# Nanobody mutations against a PadR-family regulator domain

The target was a bacterial transcription regulator PadR N-terminal domain-containing protein.

Target sequence: MPRKDSIDIGELTDSAFYILSSVIEEKHGYLIMKTIEKFTNNEVVIGPASLYTTLKKLLAAELVVLSSDTDESKKVYKITEKGTEMLKKAIERKKQMVKFAEKFLG

Starting nanobody (VHH), numbered sequentially along the chain: QVQLQESGGGLVQAGGSLRLSCAASGSISGIIFMGWYRQAPGKEREFVAAISDDGKIFYADSVKGRFTISRDNAKNTVYLQMNSLKPEDTAVYYCAVFDRRRDSWSYWGQGTQVTVSS

Folding the sequences together gives this model.
Amino acid sequence: MPRKDSIDIGELTDSAFYILSSVIEEKHGYLIMKTIEKFTNNEVVIGPASLYTTLKKLLAAELVVLSSDTDESKKVYKITEKGTEMLKKAIERKKQMVKFAEKFLG
Amino acid sequence: QVQLQESGGGLVQAGGSLRLSCAASGSISGIIFMGWYRQAPGKEREFVAAISDDGKIFYADSVKGRFTISRDNAKNTVYLQMNSLKPEDTAVYYCAVFDRRRDSWSYWGQGTQVTVSS
């Protein structure tokens, strides 16, 4: 179960990282949940409460937007240019974390 | 439209147990999750537990190991067994339904008071 993190100063939580990645192609919230489950082989399961909390934060930080939809009752989320840049930074940071750990593991 | 009816709240001593029930009626075919939120005086409503139509279960850390959520699909009813209750569990408990079409927690019960005395 993902932990709630309070770090909003340019660092993505694990949940935010997966959610932001999943909306490079626009998706509604239930499909976001199912996509993350599928492609992580159920190692990452984001519940509906955690999903909405994270999406609200991402919207407020302008890392995602609600895209125009054809169904007025359904919200569809898409990453912004700002969100894409933050995701790229997060990817690079994770690569460096892996390199650091591998240096000592052999 | 989904109608939610909670029951089972009340006053209980610390260490005691209560079982909450929530029955859903109306347009229930779009329900993905049924669950519980709670709100203590002066605090924001917080997540407690949810169960999906395919049986996945989620708990808030503060209740894990003490509360058990279950679902009777034939009755469209969700239950919250609350054991080892603490004064900190005192709140109004709201049943909530996550609806596929709205992609949100769209329907809420009126709430049932749970009071845990020391």
């Amino acid at each position: 179960m993902p932990r709630k993190d309070s770090i909003d100063i340019g660092e993505l939580t694990d949940s935010a990282f997966y959610i932001l990645s999943s909306v490079i192609e626009e998706k509604h919230g239930y499909l976001i949940m199912k996509t993350i489950e599928k492609f992580t082989n159920n190692e990452v399961v984001i519940g509906p409460a955690s999903l909405y909390t994270t999406l609200k934060k991402l919207l407020a930080a302008e890392l995602v937007v609600l895209s125009s939809d054809t169904d007025e009752s359904k919200k569809v989320y898409k990453i912004t240019e700002k969100g894409t840049e933050m995701l790229k930074k997060a990817i690079e940071r994770k690569k460096q974390m892996v390199k650091f750990a591998e240096k000592f593991l052999g | 439209q989904v109608q939610l009816q909670e029951s089972g709240g009340g006053l209980v001593q610390a260490g005691g147990s209560l079982r909450l029930s929530c029955a859903a009626s109306g347009s229930i075919s779009g329900i993905i999750f049924m669950g519980w939120y709670r709100q203590a005086p002066g605090k924001e409503r917080e997540f407690v537990a949810a169960i999906s139509d395919d049986g996945k279960i989620f708990y808030a850390d503060s209740v894990k190991g003490r509360f058990t959520i279950s679902r009777d699909n034939a009755k469209n009813t969700v239950y919250l067994q609350m054991n080892s209750l603490k004064p900190e569990d005192t709140a109004v408990y709201y049943c909530a339904v996550f609806d596929r079409r709205r992609d949100s927690w769209s329907y809420w019960g009126q709430g049932t008071q749970v009071t845990v005395s020391s």

All structures and effects on binding were computed from a model's assessment of the interface, and none was measured.

## CDR1 and CDR2 around target Pro48, and the CDR3 loop

Round 1 mutated nanobody Phe33 to Leu and Arg102 to Tyr. Phe33 had packed against target Met33 and Pro48, while Arg102 only grazed target Ser73. The variant scored below the starting design, which remained the reference. It could not be placed reliably, but leucine may have covered the nonpolar patch less well than a ring.

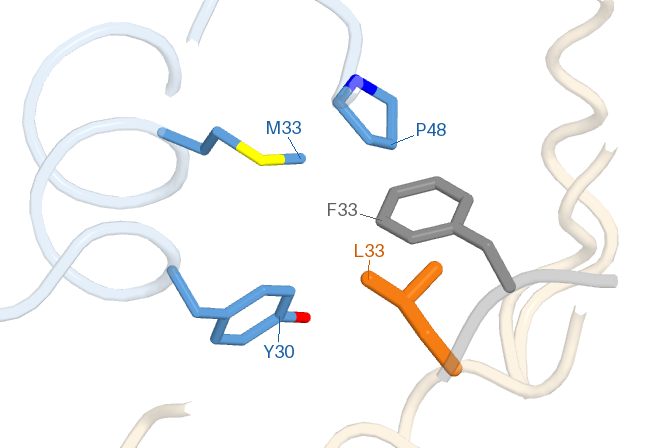
Phe33 to Leu near target Tyr30, Met33 and Pro48, with the old side chain gray, the new one orange and target residues blue. Only one of the repeated predictions is pictured each time, with dashes for its possible hydrogen bonds; a bond that most other predictions lack is treated as absent in the text.

In round 2, nanobody Asp54 was mutated to Trp and Phe58 to Gln. Asp54 had brushed target Lys34, and Phe58 had rested on target Val45, Gly47 and Pro48. Predicted affinity fell. The binding mode was uncertain, though a polar amide seemed a weak substitute on that largely nonpolar surface.

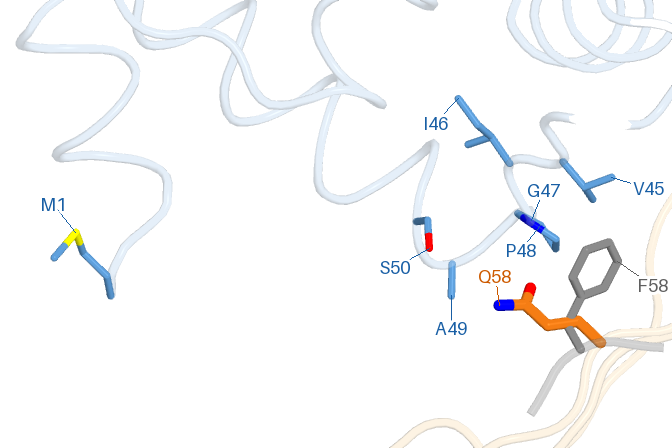
Phe58 to Gln beside target Val45, Gly47 and Pro48.

Round 3 moved to CDR3, with Asp103 to Thr and Ser104 to Asn. Asp103 had packed on target His28 and Gly29, hydrogen-bonded to the backbone of target Gly29 and Tyr30, and bonded through its own backbone to target Tyr52, which Ser104 grazed. The pair was predicted to be deleterious. No dependable pose emerged, but threonine probably could not reproduce the carboxylate's hydrogen bonds.

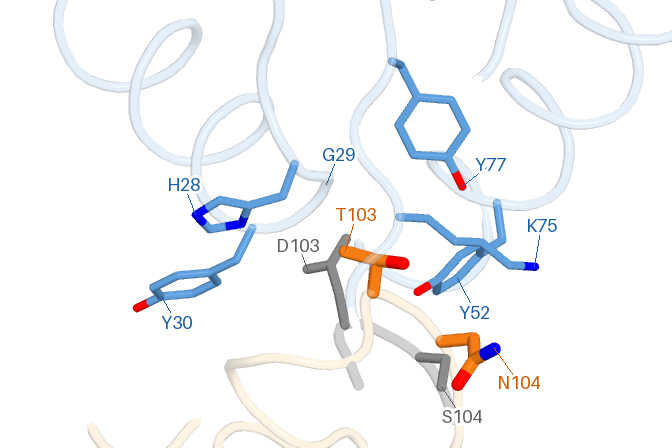
Asp103 to Thr and Ser104 to Asn, laid onto the reference pose near target His28, Gly29, Tyr30 and Tyr52.

Round 4 combined nanobody Phe33 to Tyr, Phe58 to Asp and Tyr59 to Asn. Both phenylalanines had contacted target Pro48, whereas Tyr59 had no consistent partner. This was a poorer predicted binder, with unresolved contacts. Burying a charge at position 58 was a plausible cost.

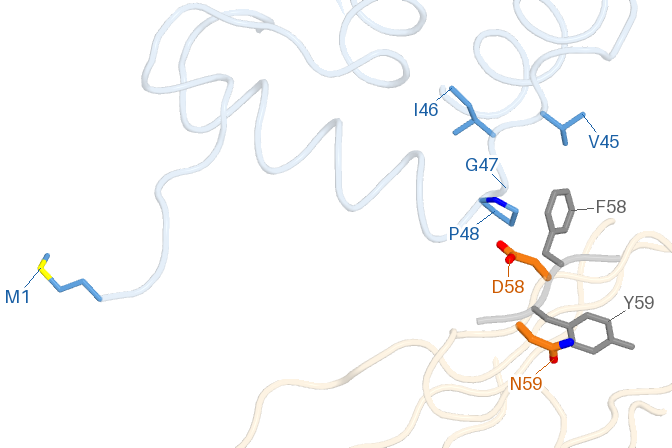
Phe58 to Asp and Tyr59 to Asn near target Val45, Gly47 and Pro48.

Nanobody Ile32 to Tyr, Phe33 to Tyr and Phe58 to Pro made up round 5. Ile32 had leaned on target Tyr30, and the two rings on target Pro48 and its neighbors. The set was predicted to be neutral and was not kept. Without a trustworthy pose, the contacts could not explain why losing Phe58 was tolerated here.

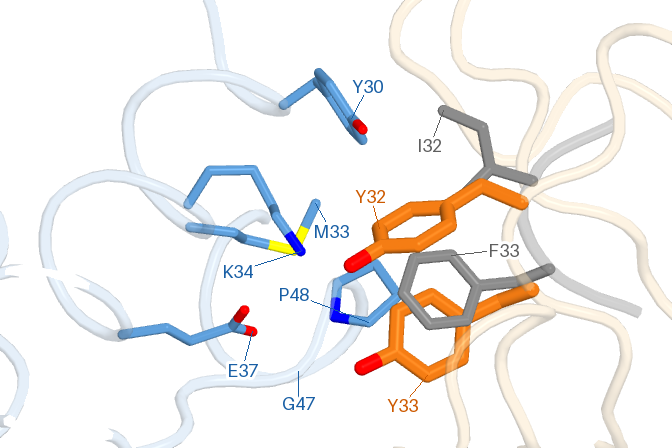
Ile32 to Tyr and Phe33 to Tyr near target Tyr30, Met33 and Pro48.

Round 6 mutated nanobody Asp54 to Ser, Phe58 to Leu and Ser104 to Ala. Of these, only Phe58 had made substantial contact, across target Val45, Gly47 and Pro48. The combination was expected to hurt. Its placement was unclear, leaving only a hint that hydrophobicity alone did not suffice at position 58.

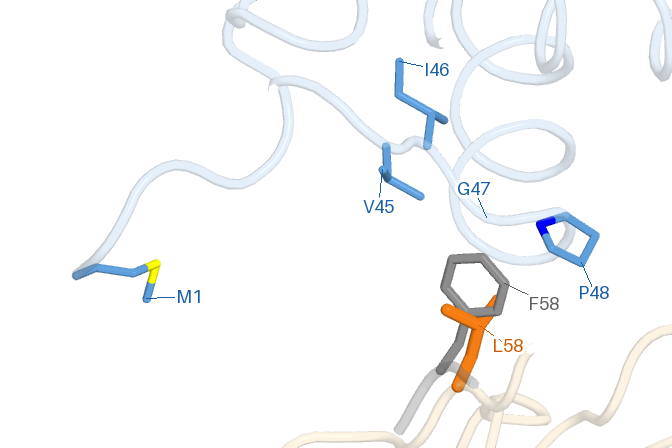
Phe58 to Leu beside target Val45, Gly47 and Pro48.

Round 7 joined nanobody Phe33 to Tyr with Arg102 to Lys and Ser104 to Gly. Phe33 had covered target Met33 and Pro48, and the other two had skimmed target Ser73 and Tyr52, respectively. Predicted affinity rose, and the variant became the reference. Tyr33 kept the same partners, Lys102 had no steady one, and Gly104 still grazed target Tyr52. Glycine may have let the loop settle around Asp103, which made additional hydrogen bonds in this model, but no single mutation could be credited.

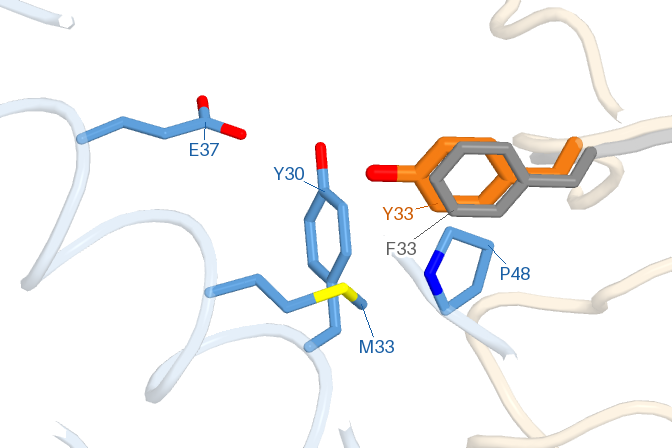
Phe33 to Tyr near target Tyr30, Met33, Glu37 and Pro48.

## CDR3 near target Tyr52

Round 8 tested nanobody Phe98 to Gln alone. The ring had packed against target Tyr30, Met33, Pro48 and Tyr52. The variant scored level with the reference and was set aside. Gln98 only brushed the last three of those residues, while nanobody Asp103 gave up contacts with target His28 and Gly29, packed on target Tyr52 and Lys75, and hydrogen-bonded to target Tyr77. This rearrangement may have offset the lost packing.

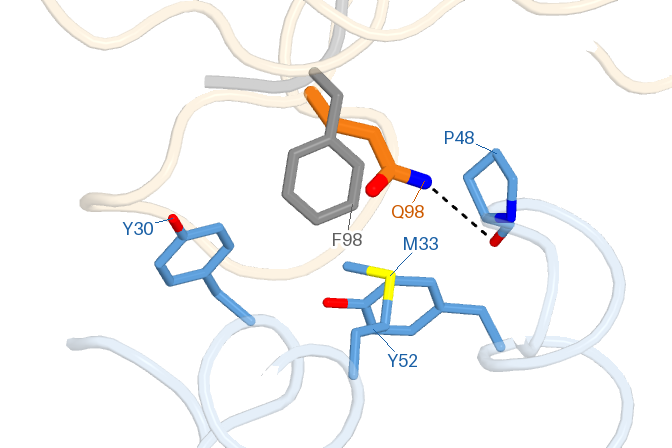
Phe98 to Gln among target Tyr30, Met33, Pro48 and Tyr52.

In round 9, the nanobody received Asp103 to Met, Gly104 to Leu and Trp105 to Phe. Asp103 had hydrogen-bonded to target His28, Tyr52 and the backbone of Gly29 and Tyr30. Gly104 had lain near target Tyr52, and Trp105 on target Pro48. Predicted affinity fell sharply. No pose was convincing, but methionine could not replace those polar bonds, and leucine may have crowded the loop.

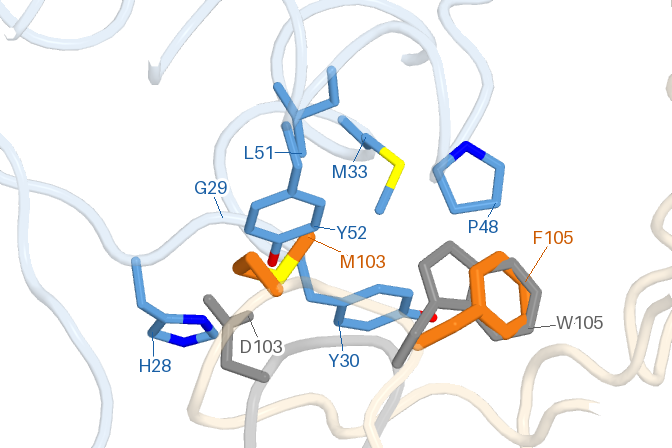
Asp103 to Met and Trp105 to Phe, laid onto the reference pose near target His28, Tyr30, Pro48 and Tyr52.

Round 10 paired nanobody Phe58 to Ile with Asp103 to Arg. The former had covered target Val45, Gly47 and Pro48, and the latter had packed on target Lys74 besides making its hydrogen bonds. The result was a much poorer predicted binder with no settled orientation. A positive charge beside the target's lysines was probably unfavorable, and the lost ring may have added to the cost.

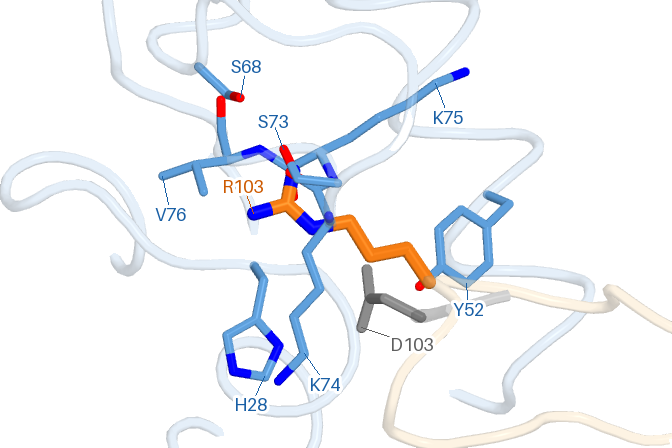
Asp103 to Arg, laid onto the reference pose near target His28, Tyr52, Lys74 and Lys75.

## CDR1 and CDR2 along target Met33 to Pro48

Round 11 made one mutation, nanobody Phe58 to Tyr, at the ring lying on target Val45, Gly47 and Pro48. It scored below the reference. The new contacts were uncertain, but because only a hydroxyl had been added, the site appeared to lack room or a polar partner for it.

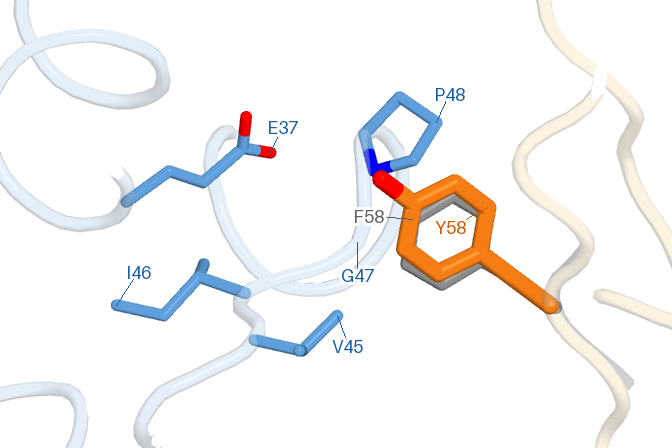
Phe58 to Tyr near target Glu37, Val45, Gly47 and Pro48.

Round 12 mutated nanobody Tyr33 to Val, Asp54 to Gln and Lys56 to Tyr. In the reference, Tyr33 packed on target Met33 and Pro48, Asp54 had no stable contact, and Lys56 sat near the like charge of target Lys34. The set was predicted to be strongly deleterious and could not be positioned with confidence. Any relief of repulsion was perhaps outweighed by losing the ring at 33, or the salt bridge that Lys56 had formed with target Glu37 in the starting model.

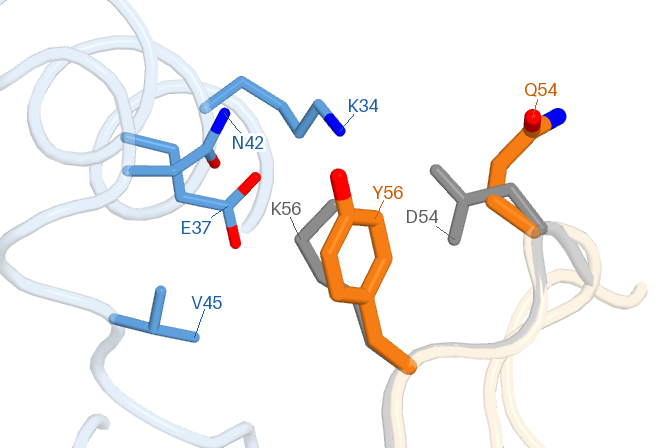
Lys56 to Tyr and Asp54 to Gln, laid onto the reference pose near target Lys34, Glu37, Asn42 and Val45.

Nanobody Tyr33 to Trp and Phe58 to Pro followed in round 13, replacing two rings that shared target Pro48. The variant scored far below the reference, and its contacts were unresolved. Tryptophan may have been too bulky, and proline may have distorted CDR2, although Pro58 had been part of the neutral set in round 5.

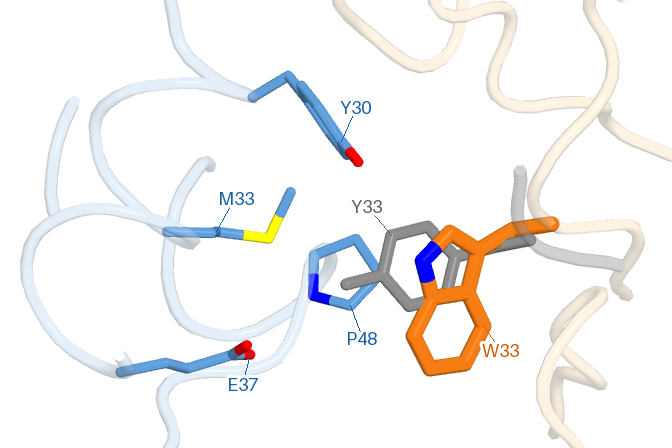
Tyr33 to Trp near target Tyr30, Met33, Glu37 and Pro48.

## Nanobody positions 103 and 105 and the Pro48 surface

Round 14 introduced nanobody Asp103 to Asn and Trp105 to Ile. Asp103 had bonded to target His28, Gly29, Tyr30 and Tyr52, and Trp105 had rested on target Pro48. The pair was expected to hurt severely. No reliable pose was available to separate the loss of a charge from the loss of an aromatic face.

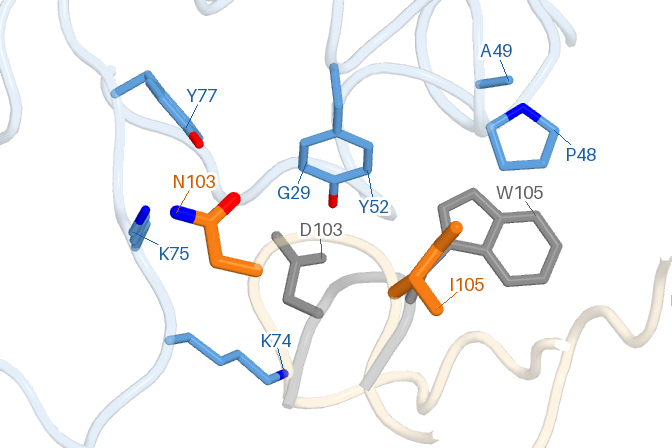
Asp103 to Asn and Trp105 to Ile, laid onto the reference pose near target Pro48, Tyr52, Lys75 and Tyr77.

Round 15 isolated nanobody Trp105 to Phe, where the indole had packed on target Pro48. This was a better predicted binder and became the reference. Phe105 retained the proline contact. Nanobody Asp103 left target His28 and the Gly29 backbone, gaining packing on target Tyr52 and Lys75 and a hydrogen bond to target Tyr77. The smaller ring may have let CDR3 seat more comfortably, which suggested that the loss in round 9 came from positions 103 and 104.

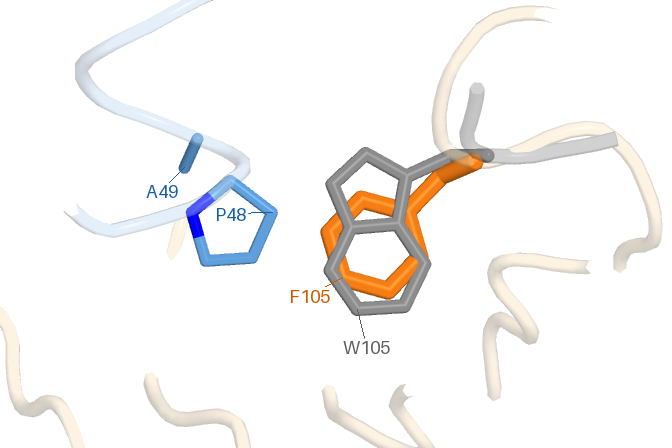
Trp105 to Phe beside target Pro48 and Ala49.

Round 16 comprised nanobody Ile32 to Leu, Tyr33 to Glu and Phe105 to Tyr. Ile32 had touched target Tyr30, Tyr33 had touched target Met33, and both rings had met target Pro48. Predicted affinity dropped steeply. The binding mode was undetermined, but a carboxylate and an extra hydroxyl probably suited this nonpolar surface poorly.

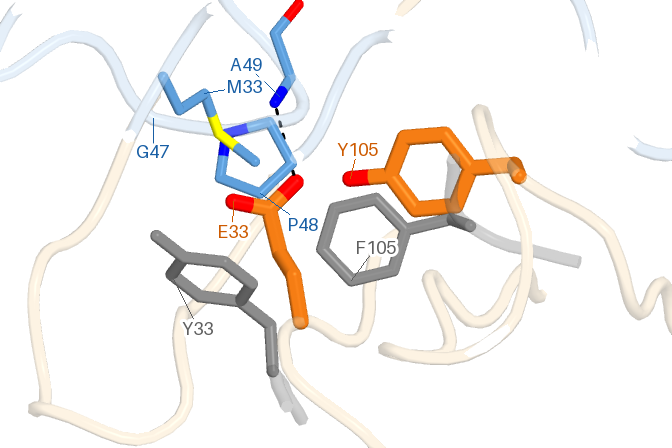
Tyr33 to Glu and Phe105 to Tyr near target Met33, Gly47, Pro48 and Ala49.

In round 17, nanobody Phe58 to Leu accompanied Asp103 to Asn and Phe105 to His. Both phenylalanines had packed on target Pro48, and Asp103 had hydrogen-bonded to target Tyr52 and Tyr77. The variant was a far poorer predicted binder and lacked a credible pose. Weakening the nonpolar and polar contacts together was a likely cause.

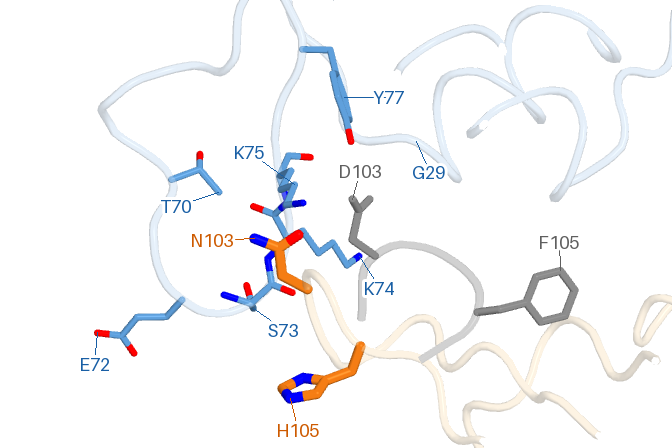
Asp103 to Asn and Phe105 to His, laid onto the reference pose near target Lys74, Lys75 and Tyr77.

## The target helix from Tyr30 to Glu37

Round 18 mutated nanobody Ile32 to Ala and Asp54 to Glu. Ile32 had packed on target Tyr30, while Asp54 had no lasting contact. The pair was predicted to be beneficial and was carried forward. Ala32 still touched target Tyr30, and nanobody Tyr33 now packed there too. Glu54 formed a salt bridge with target Lys34, despite lying near the like charge of target Glu37. Glutamate's longer reach and the room freed by alanine may both have contributed.

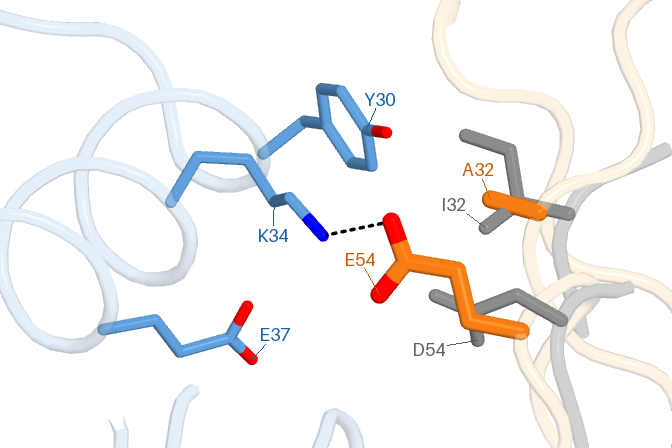
Ile32 to Ala and Asp54 to Glu near target Tyr30, Lys34 and Glu37.

## The resulting interface

The round 18 design was the best overall, scoring far above the start, with a moderately confident predicted interface. It carried Ile32 to Ala, Phe33 to Tyr, Asp54 to Glu, Arg102 to Lys, Ser104 to Gly and Trp105 to Phe.

Final nanobody: QVQLQESGGGLVQAGGSLRLSCAASGSISGIAYMGWYRQAPGKEREFVAAISDEGKIFYADSVKGRFTISRDNAKNTVYLQMNSLKPEDTAVYYCAVFDRRKDGFSYWGQGTQVTVSS

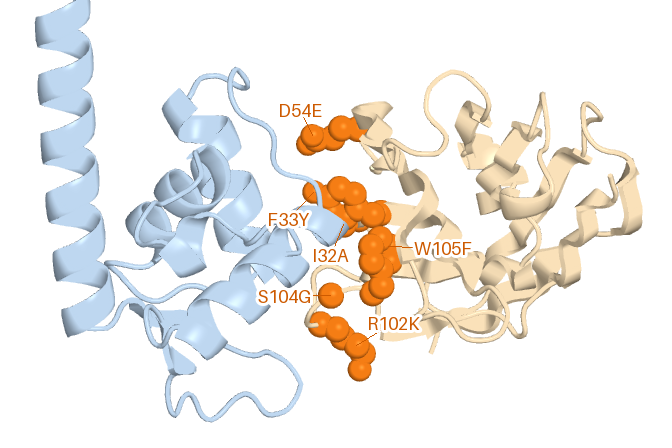
The whole final complex, with the target pale blue, the nanobody pale orange and side chains that differ from the start as orange spheres.

The predictions favored single aromatic rings around target Pro48: nanobody Tyr33, also covering target Tyr30 and Met33; Phe58, across target Val45 and Gly47; and Phe105. Individual mutations supported phenylalanine over tyrosine at 58 and over tryptophan at 105. Nanobody Phe98 packed broadly but could give way to glutamine without a predicted cost.

Around this core, the predictions favored nanobody Asp103, hydrogen-bonded to target Tyr52 and Tyr77, and small residues at 32 and 104. Nanobody Glu54 and Lys56 supplied opposite charges to target Lys34 and Glu37, respectively. The changes to avoid, judged mostly from combined mutations, were replacing Asp103, putting charged or aliphatic side chains at 33 or 58, and enlarging the rings that met target Pro48 to tryptophan.